Nanobody substitutions at the surface of a Xenorhabdus peptidase C39 domain

Target, a peptidase C39 domain-containing protein from Xenorhabdus: MSDNLLAGLVLIAGYHGVNLDSQMIKQRFCDENGNVGVTQCLLAAKKNALYARVVKKKIERLKYIQLPALILNKDKSFFILLRAEEDKFLIYDIENKNTKVIDKEKFCNIYTEELLMVSSPKSQGASML

Starting nanobody (VHH): EVQLVESGGGLVQAGGSLRLSCAASGFISPGDDFYWYRQAPGKEREWVAAIDPFFNTKYADSVKGRFTISRDNSKNTVYLQMNSLKPEDTAVYYCNVKDYRNLYSTTEYWGQGTQVTVSS

The site comprised helical target residues L11 and Y15 and an adjoining strand-and-loop surface running from I80 to V101. Initially, binder F54 in CDR2 lay against target L11, I80, L82 and Y92, while binder Y100 and L103 in CDR3 covered target L90 and V101. Numbering is sequential along each chain, without an antibody scheme.

All structures were modeled, so every binding effect is a prediction rather than a measurement. Each candidate was made from, and compared with, the best design so far (the incumbent). Substitutions always refer to the binder.

1. D33Y replaced a CDR1 aspartate that only grazed target T99. The candidate was predicted to be neutral and was not kept. The tyrosine lay against T99 and hydrogen-bonded to its side chain and backbone, but binder Y100 lost a backbone hydrogen bond with target R83, possibly offsetting the gain.

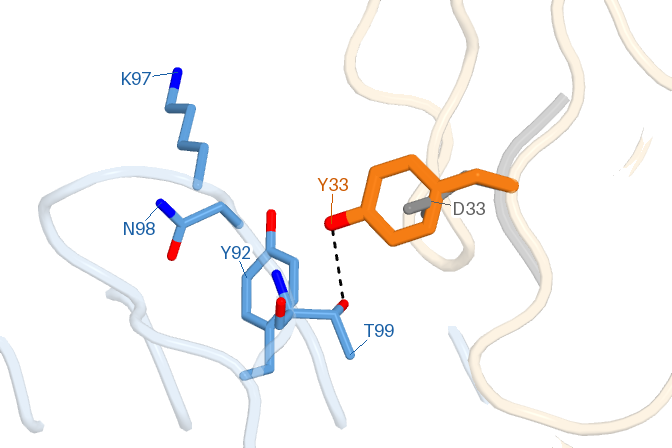
D33Y near target Y92, K97, N98 and T99, with the old side chain gray, the new one orange and target residues blue. The close-ups each come from a single predicted structure, whose polar contacts are dashed; only those that persist from model to model count as bonds in the text.

2. P30R, Y104R and T106V were combined. In CDR1, P30 had rested on target Y15; in CDR3, Y104 had contacted target K88 and hydrogen-bonded to the D87 backbone, and T106 had brushed target V101. Computed binding went up, making this the incumbent. R30 contacted target Y15 and M128 and hydrogen-bonded to the Y15 backbone, R104 formed a salt bridge with target D87, and V106 remained peripheral. Either arginine may have helped, but neither was tested alone.

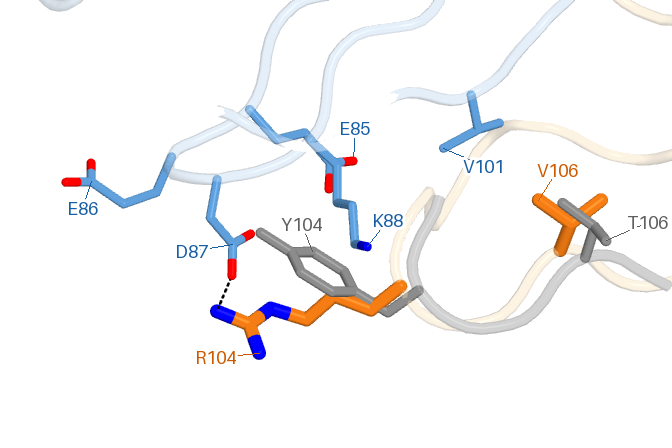
Y104R and T106V beside target E85, D87, K88 and V101.

3. P53V changed a CDR2 proline in marginal contact with target Y15. It was predicted to stabilize the complex and was retained. Valine settled against Y15, and this added nonpolar contact probably outweighed the loss of a backbone hydrogen bond between binder L103 and target E85.

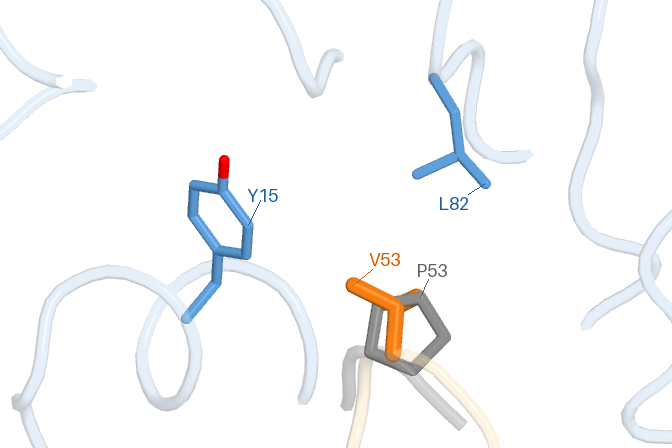
P53V with target Y15 and L82.

4. Y100Q removed a CDR3 ring that covered target L90, T99 and V101. The effect was predicted to be strongly deleterious, and the incumbent stood. Glutamine only skimmed target R83, L90 and T99, suggesting that a smaller, polar side chain could not cover this largely hydrophobic patch.

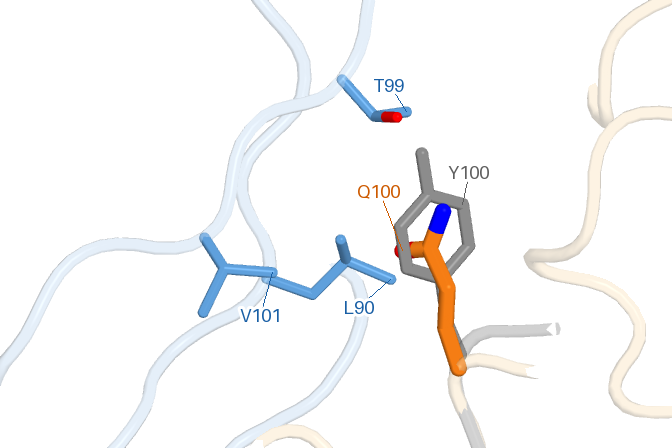
Y100Q with target L90, T99 and V101.

5. G31L, N56Y and R101Y were introduced together. G31 had grazed target L129, N56 had hydrogen-bonded to target Y92 and touched K97, and R101 had made a backbone hydrogen bond with target R83. Computed binding was essentially unchanged, and none was adopted. L31 reached target R83 and L90, Y101 kept the backbone bond, and Y56 kept only the K97 contact. Gains may have been canceled by losses, which included V53's contact with target Y15 and R104's salt bridge.

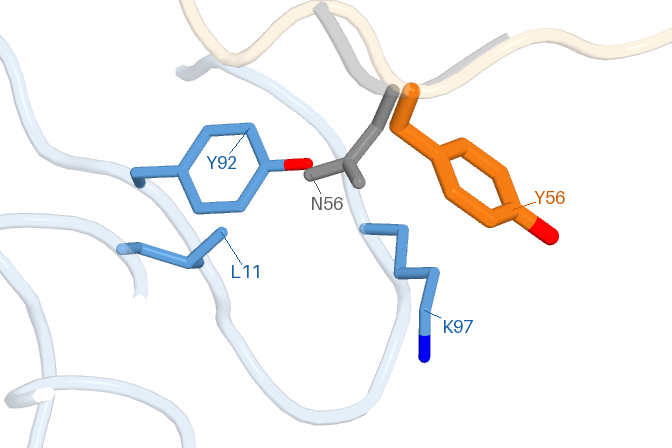
N56Y with target L11, Y92 and K97.

6. S29W, R30E, F54Y and L103N altered all three CDRs. S29 had brushed target L129, and R30 had engaged target Y15. F54 had nestled among target L11, Y15, I80, L82 and Y92, and L103 among target R83, E85, K88, F89, L90 and V101. The candidate was far inferior by the score and was dropped. No reliable binding arrangement emerged. Adding polarity at both hydrophobic contacts was a plausible cause, though the charge reversal or tryptophan could have contributed.

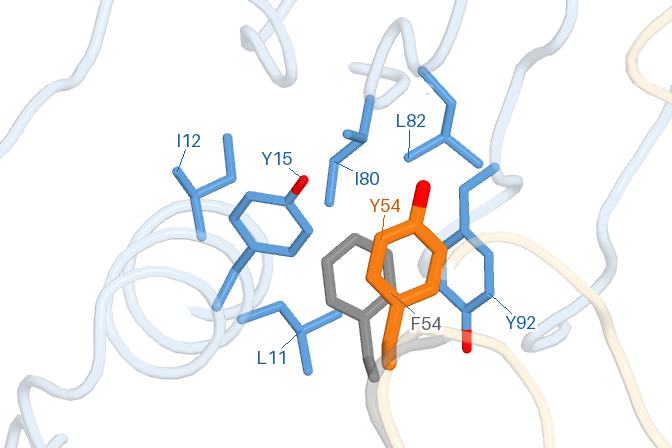
F54Y, superimposed on the incumbent's pose, with target L11, Y15, I80, L82 and Y92.

7. S29T, G31L, R101Y and T107P came next. S29 and G31 had lightly touched target L129, R101 had bonded through the backbone with target R83, and T107 had lacked a stable contact. The combination was computed to be favorable and became the incumbent. L31 contacted target L82, R83 and L90, Y101 preserved the backbone bond, and T29 and P107 had no persistent partners. Leucine may have filled space that glycine left empty, but it had also appeared in the neutral candidate 5, so the accompanying substitutions apparently mattered.

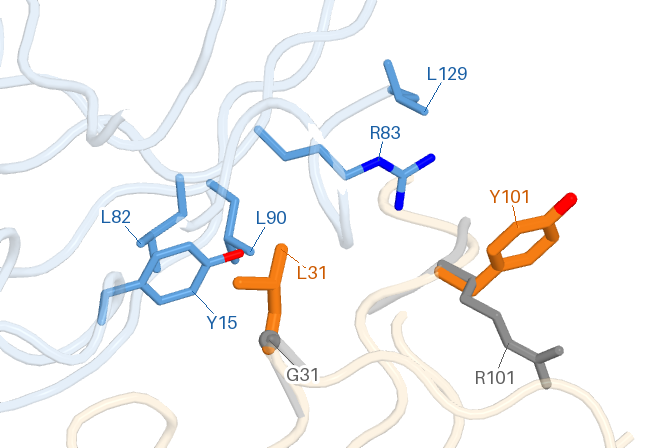
G31L and R101Y with target Y15, L82, R83, L90 and L129.

8. K58R exchanged a CDR2 lysine that lay along target K97 and hydrogen-bonded to its backbone. Computed binding went down, so lysine stayed. Arginine conserved the charge but scarcely reached K97. In these surroundings, the missing hydrogen bond probably accounted for the decline.

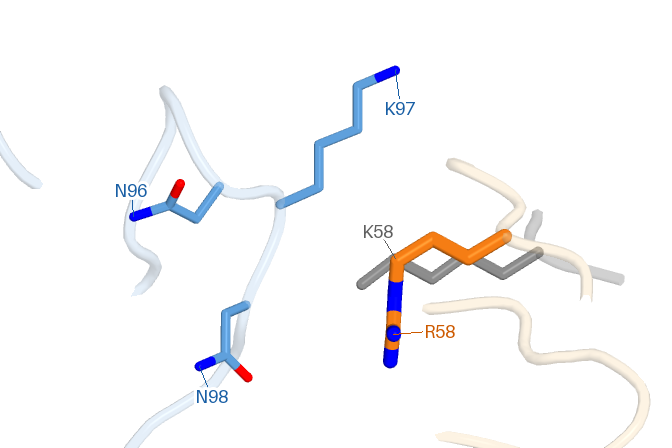
K58R near target N96, K97 and N98.

9. L31Y, Y100N, Y101R and R104K were tested jointly. L31 had contacted target L82, R83 and L90, and Y100 had covered target L90, T99 and V101. Both Y100 and Y101 had made backbone bonds with target R83, and R104 had paired with target D87. The set was predicted to destabilize the complex severely and was discarded. Y31 kept leucine's partners and both backbone bonds survived, but N100 lost target T99 and V101, and K104 made no lasting contact. Loss of the ring at 100 was a likely contributor, as in candidate 4.

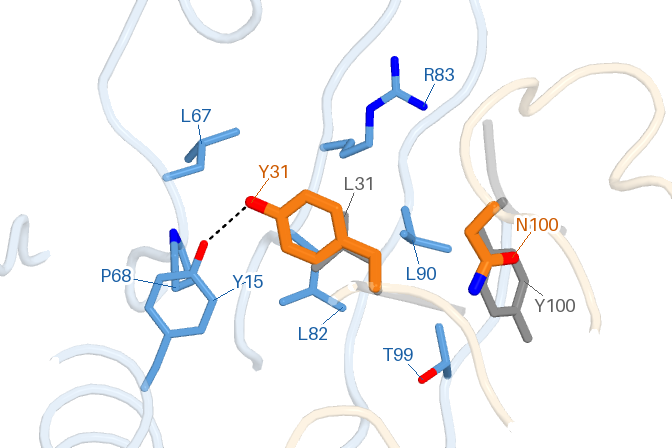
L31Y and Y100N with target L82, R83, L90 and T99.

10. D52L, F54Y, K58S and Y100V replaced the residues hydrogen-bonded to target Y92 (D52) and the K97 backbone (K58), along with the rings beside target L82 (F54) and L90 (Y100). This was computed to be highly unfavorable, and the incumbent remained. The model could not place the binder with confidence, so individual effects were unresolved; several anchors may have been disrupted at once.

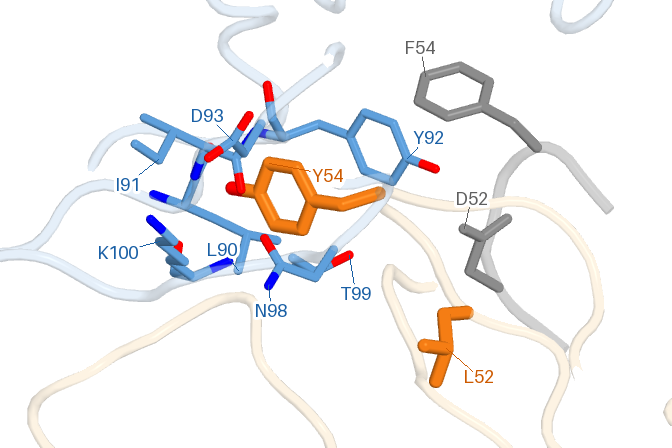
F54Y and D52L, superimposed on the incumbent's pose, with target L90, Y92 and T99.

11. V53Y, F54N and L103Y changed the valine on target Y15, the phenylalanine in the neighboring hydrophobic cluster, and the leucine against target E85, K88, F89, L90 and V101. Computed binding fell sharply, and the candidate was set aside. Its docking was uncertain. Asparagine was probably a poor match for the cluster, and either tyrosine might have been too bulky.

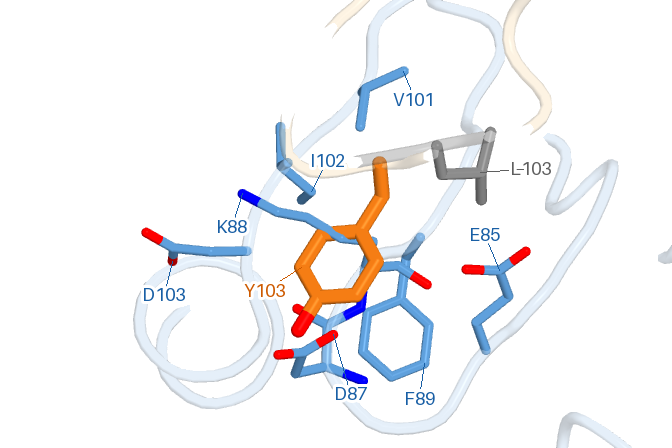
L103Y, superimposed on the incumbent's pose, with target E85, K88, F89 and V101.

12. D33T, D52E and Y101R affected a faint contact with target T99, a hydrogen bond to target Y92 and a backbone bond with target R83, respectively. The candidate was comparable by the score and was not carried forward. T33 had no stable partner, E52 hydrogen-bonded to target T99 instead, and R101 kept the backbone bond. Binder V53 shifted from target Y15 to L82 and Y92. The interface appeared to have traded similar interactions.

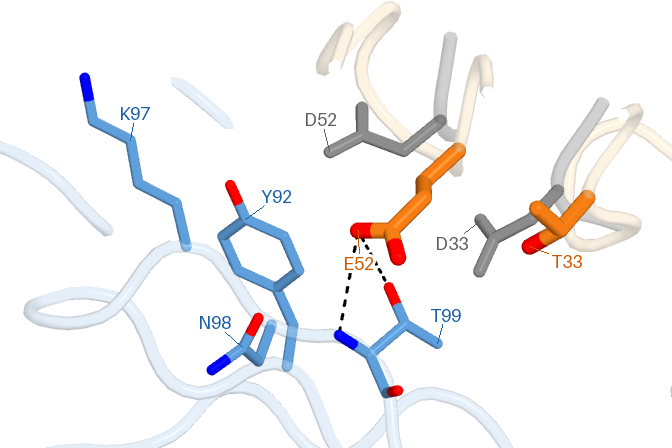
D52E and D33T with target Y92, K97 and T99.

13. D33T, N56F and P107K replaced an aspartate grazing target T99, an asparagine hydrogen-bonded to target Y92, and a proline without steady contacts. They were predicted to be deleterious and were not kept. F56 gave up the hydrogen bond and lay against target K97, while T33 and K107 contributed little or no contact. Losing that bond or proline's rigidity might have mattered, but the contacts did not settle the cause.

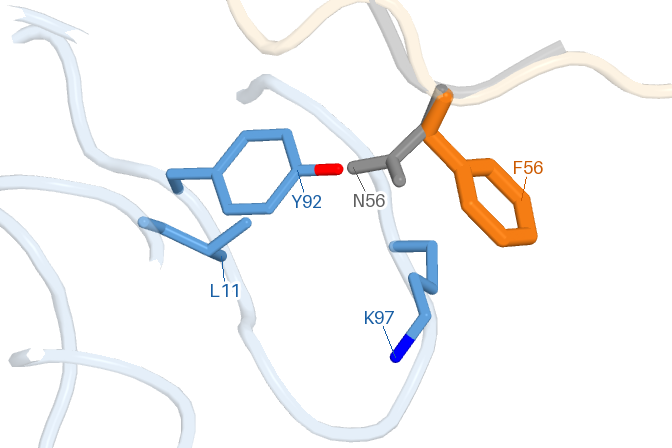
N56F with target L11, Y92 and K97.

14. N56Y, K58R and D99N were made together. N56 had hydrogen-bonded to target Y92, K58 had engaged target K97, and binder D99 had had no persistent partner. Superior by the score, this candidate became the incumbent. Y56 rested on target K97, R58 hydrogen-bonded to the backbones of target N96 and K97, and V53 gained target Y92. N99 still made no steady contact. Since K58R alone had been computed to be unfavorable, the accompanying changes may have helped position the arginine.

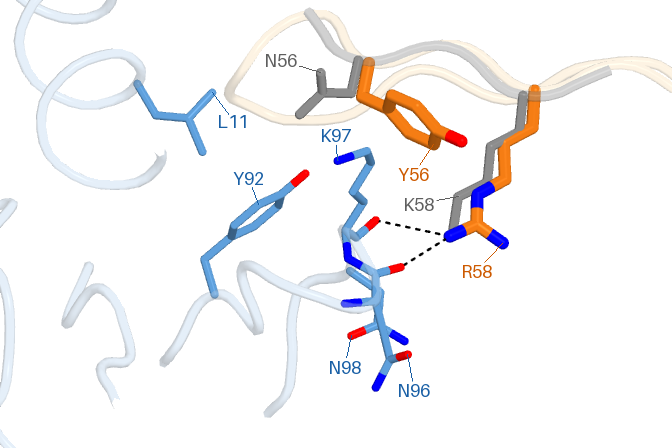
K58R and N56Y with target Y92, N96 and K97.

15. L31N, F54M, Y56L and Y100F altered four packing residues: L31 on target L82, R83 and L90; F54 in the hydrophobic cluster; Y56 on target K97; and Y100 on target L90, T99 and V101. The prediction was a large destabilization, leaving the incumbent in place. F100 kept tyrosine's contacts and L56 added target L11 and Y92, but N31 retained only target L90, and M54 lost target I80 and L82. Reduced coverage around L82 was a plausible explanation.

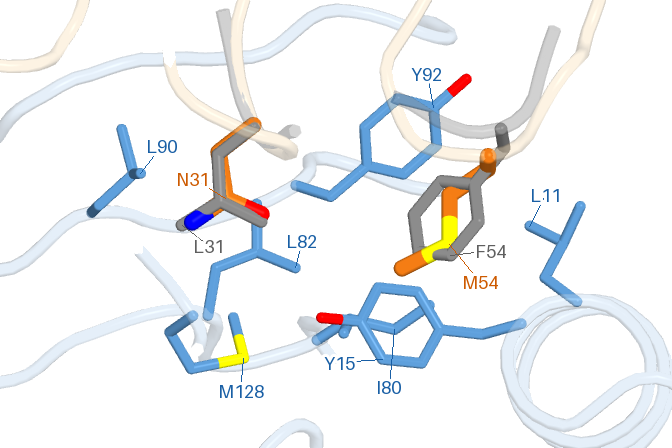
F54M and L31N with target L11, Y15, I80, L82, L90 and Y92.

16. R30H, F54V and L103I replaced the arginine on target Y15, the phenylalanine in the cluster and the leucine spanning target E85 to V101 across the strands. Computed binding dropped steeply, and the candidate was rejected. H30 lost steady contact, V54 reached only target L11 and Y92, and I103 lost target F89. Hydrophobicity alone seemed insufficient without matching size and shape.

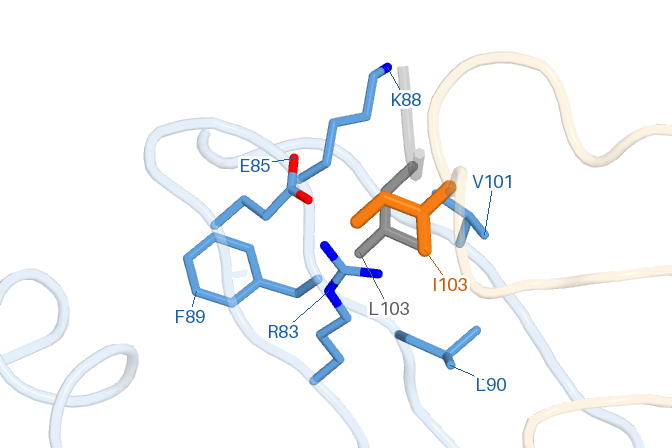
L103I with target E85, K88, F89, L90 and V101.

Candidate 14, which also carried the substitutions from candidates 2, 3 and 7, was the best overall. It was far superior to the starting design by the score, with a confidently modeled interface.

Final nanobody: EVQLVESGGGLVQAGGSLRLSCAASGFITRLDDFYWYRQAPGKEREWVAAIDVFFYTRYADSVKGRFTISRDNSKNTVYLQMNSLKPEDTAVYYCNVKNYYNLRSVPEYWGQGTQVTVSS

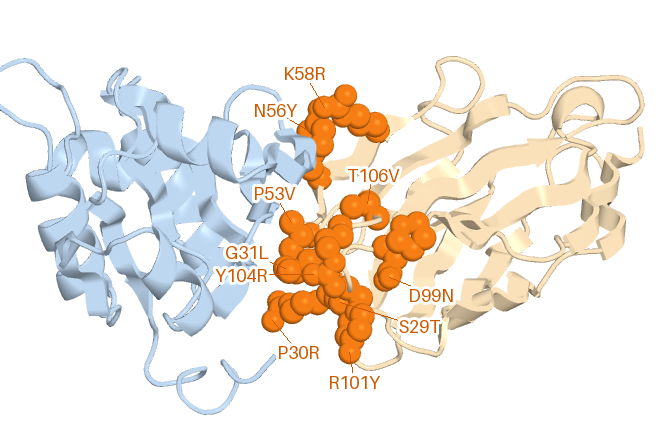
The final complex, with the target pale blue, the binder pale orange and side chains differing from the start as orange spheres.

The predictions favored broad nonpolar coverage of this target: binder F54 among target L11, Y15, I80, L82 and Y92; an aromatic ring at binder 100 over target L90, T99 and V101; and binder L103 against target F89 and L90. Small, hydrophobic V53 beside target Y15 helped. L31 near target L82, R30 on target Y15, and Y56 with R58 at target N96 and K97 were favored only within combinations. An acidic residue at binder 52 supplied a hydrogen bond, while binder 101 accepted arginine or tyrosine, probably because it bonded through its backbone.

The predictions argued against small polar residues at binder 100, the best isolated of the large losses, and against assuming that conservative exchanges are harmless. Every candidate replacing F54 or L103 was also computed to be far worse, although these were never changed alone, and L103 never without F54.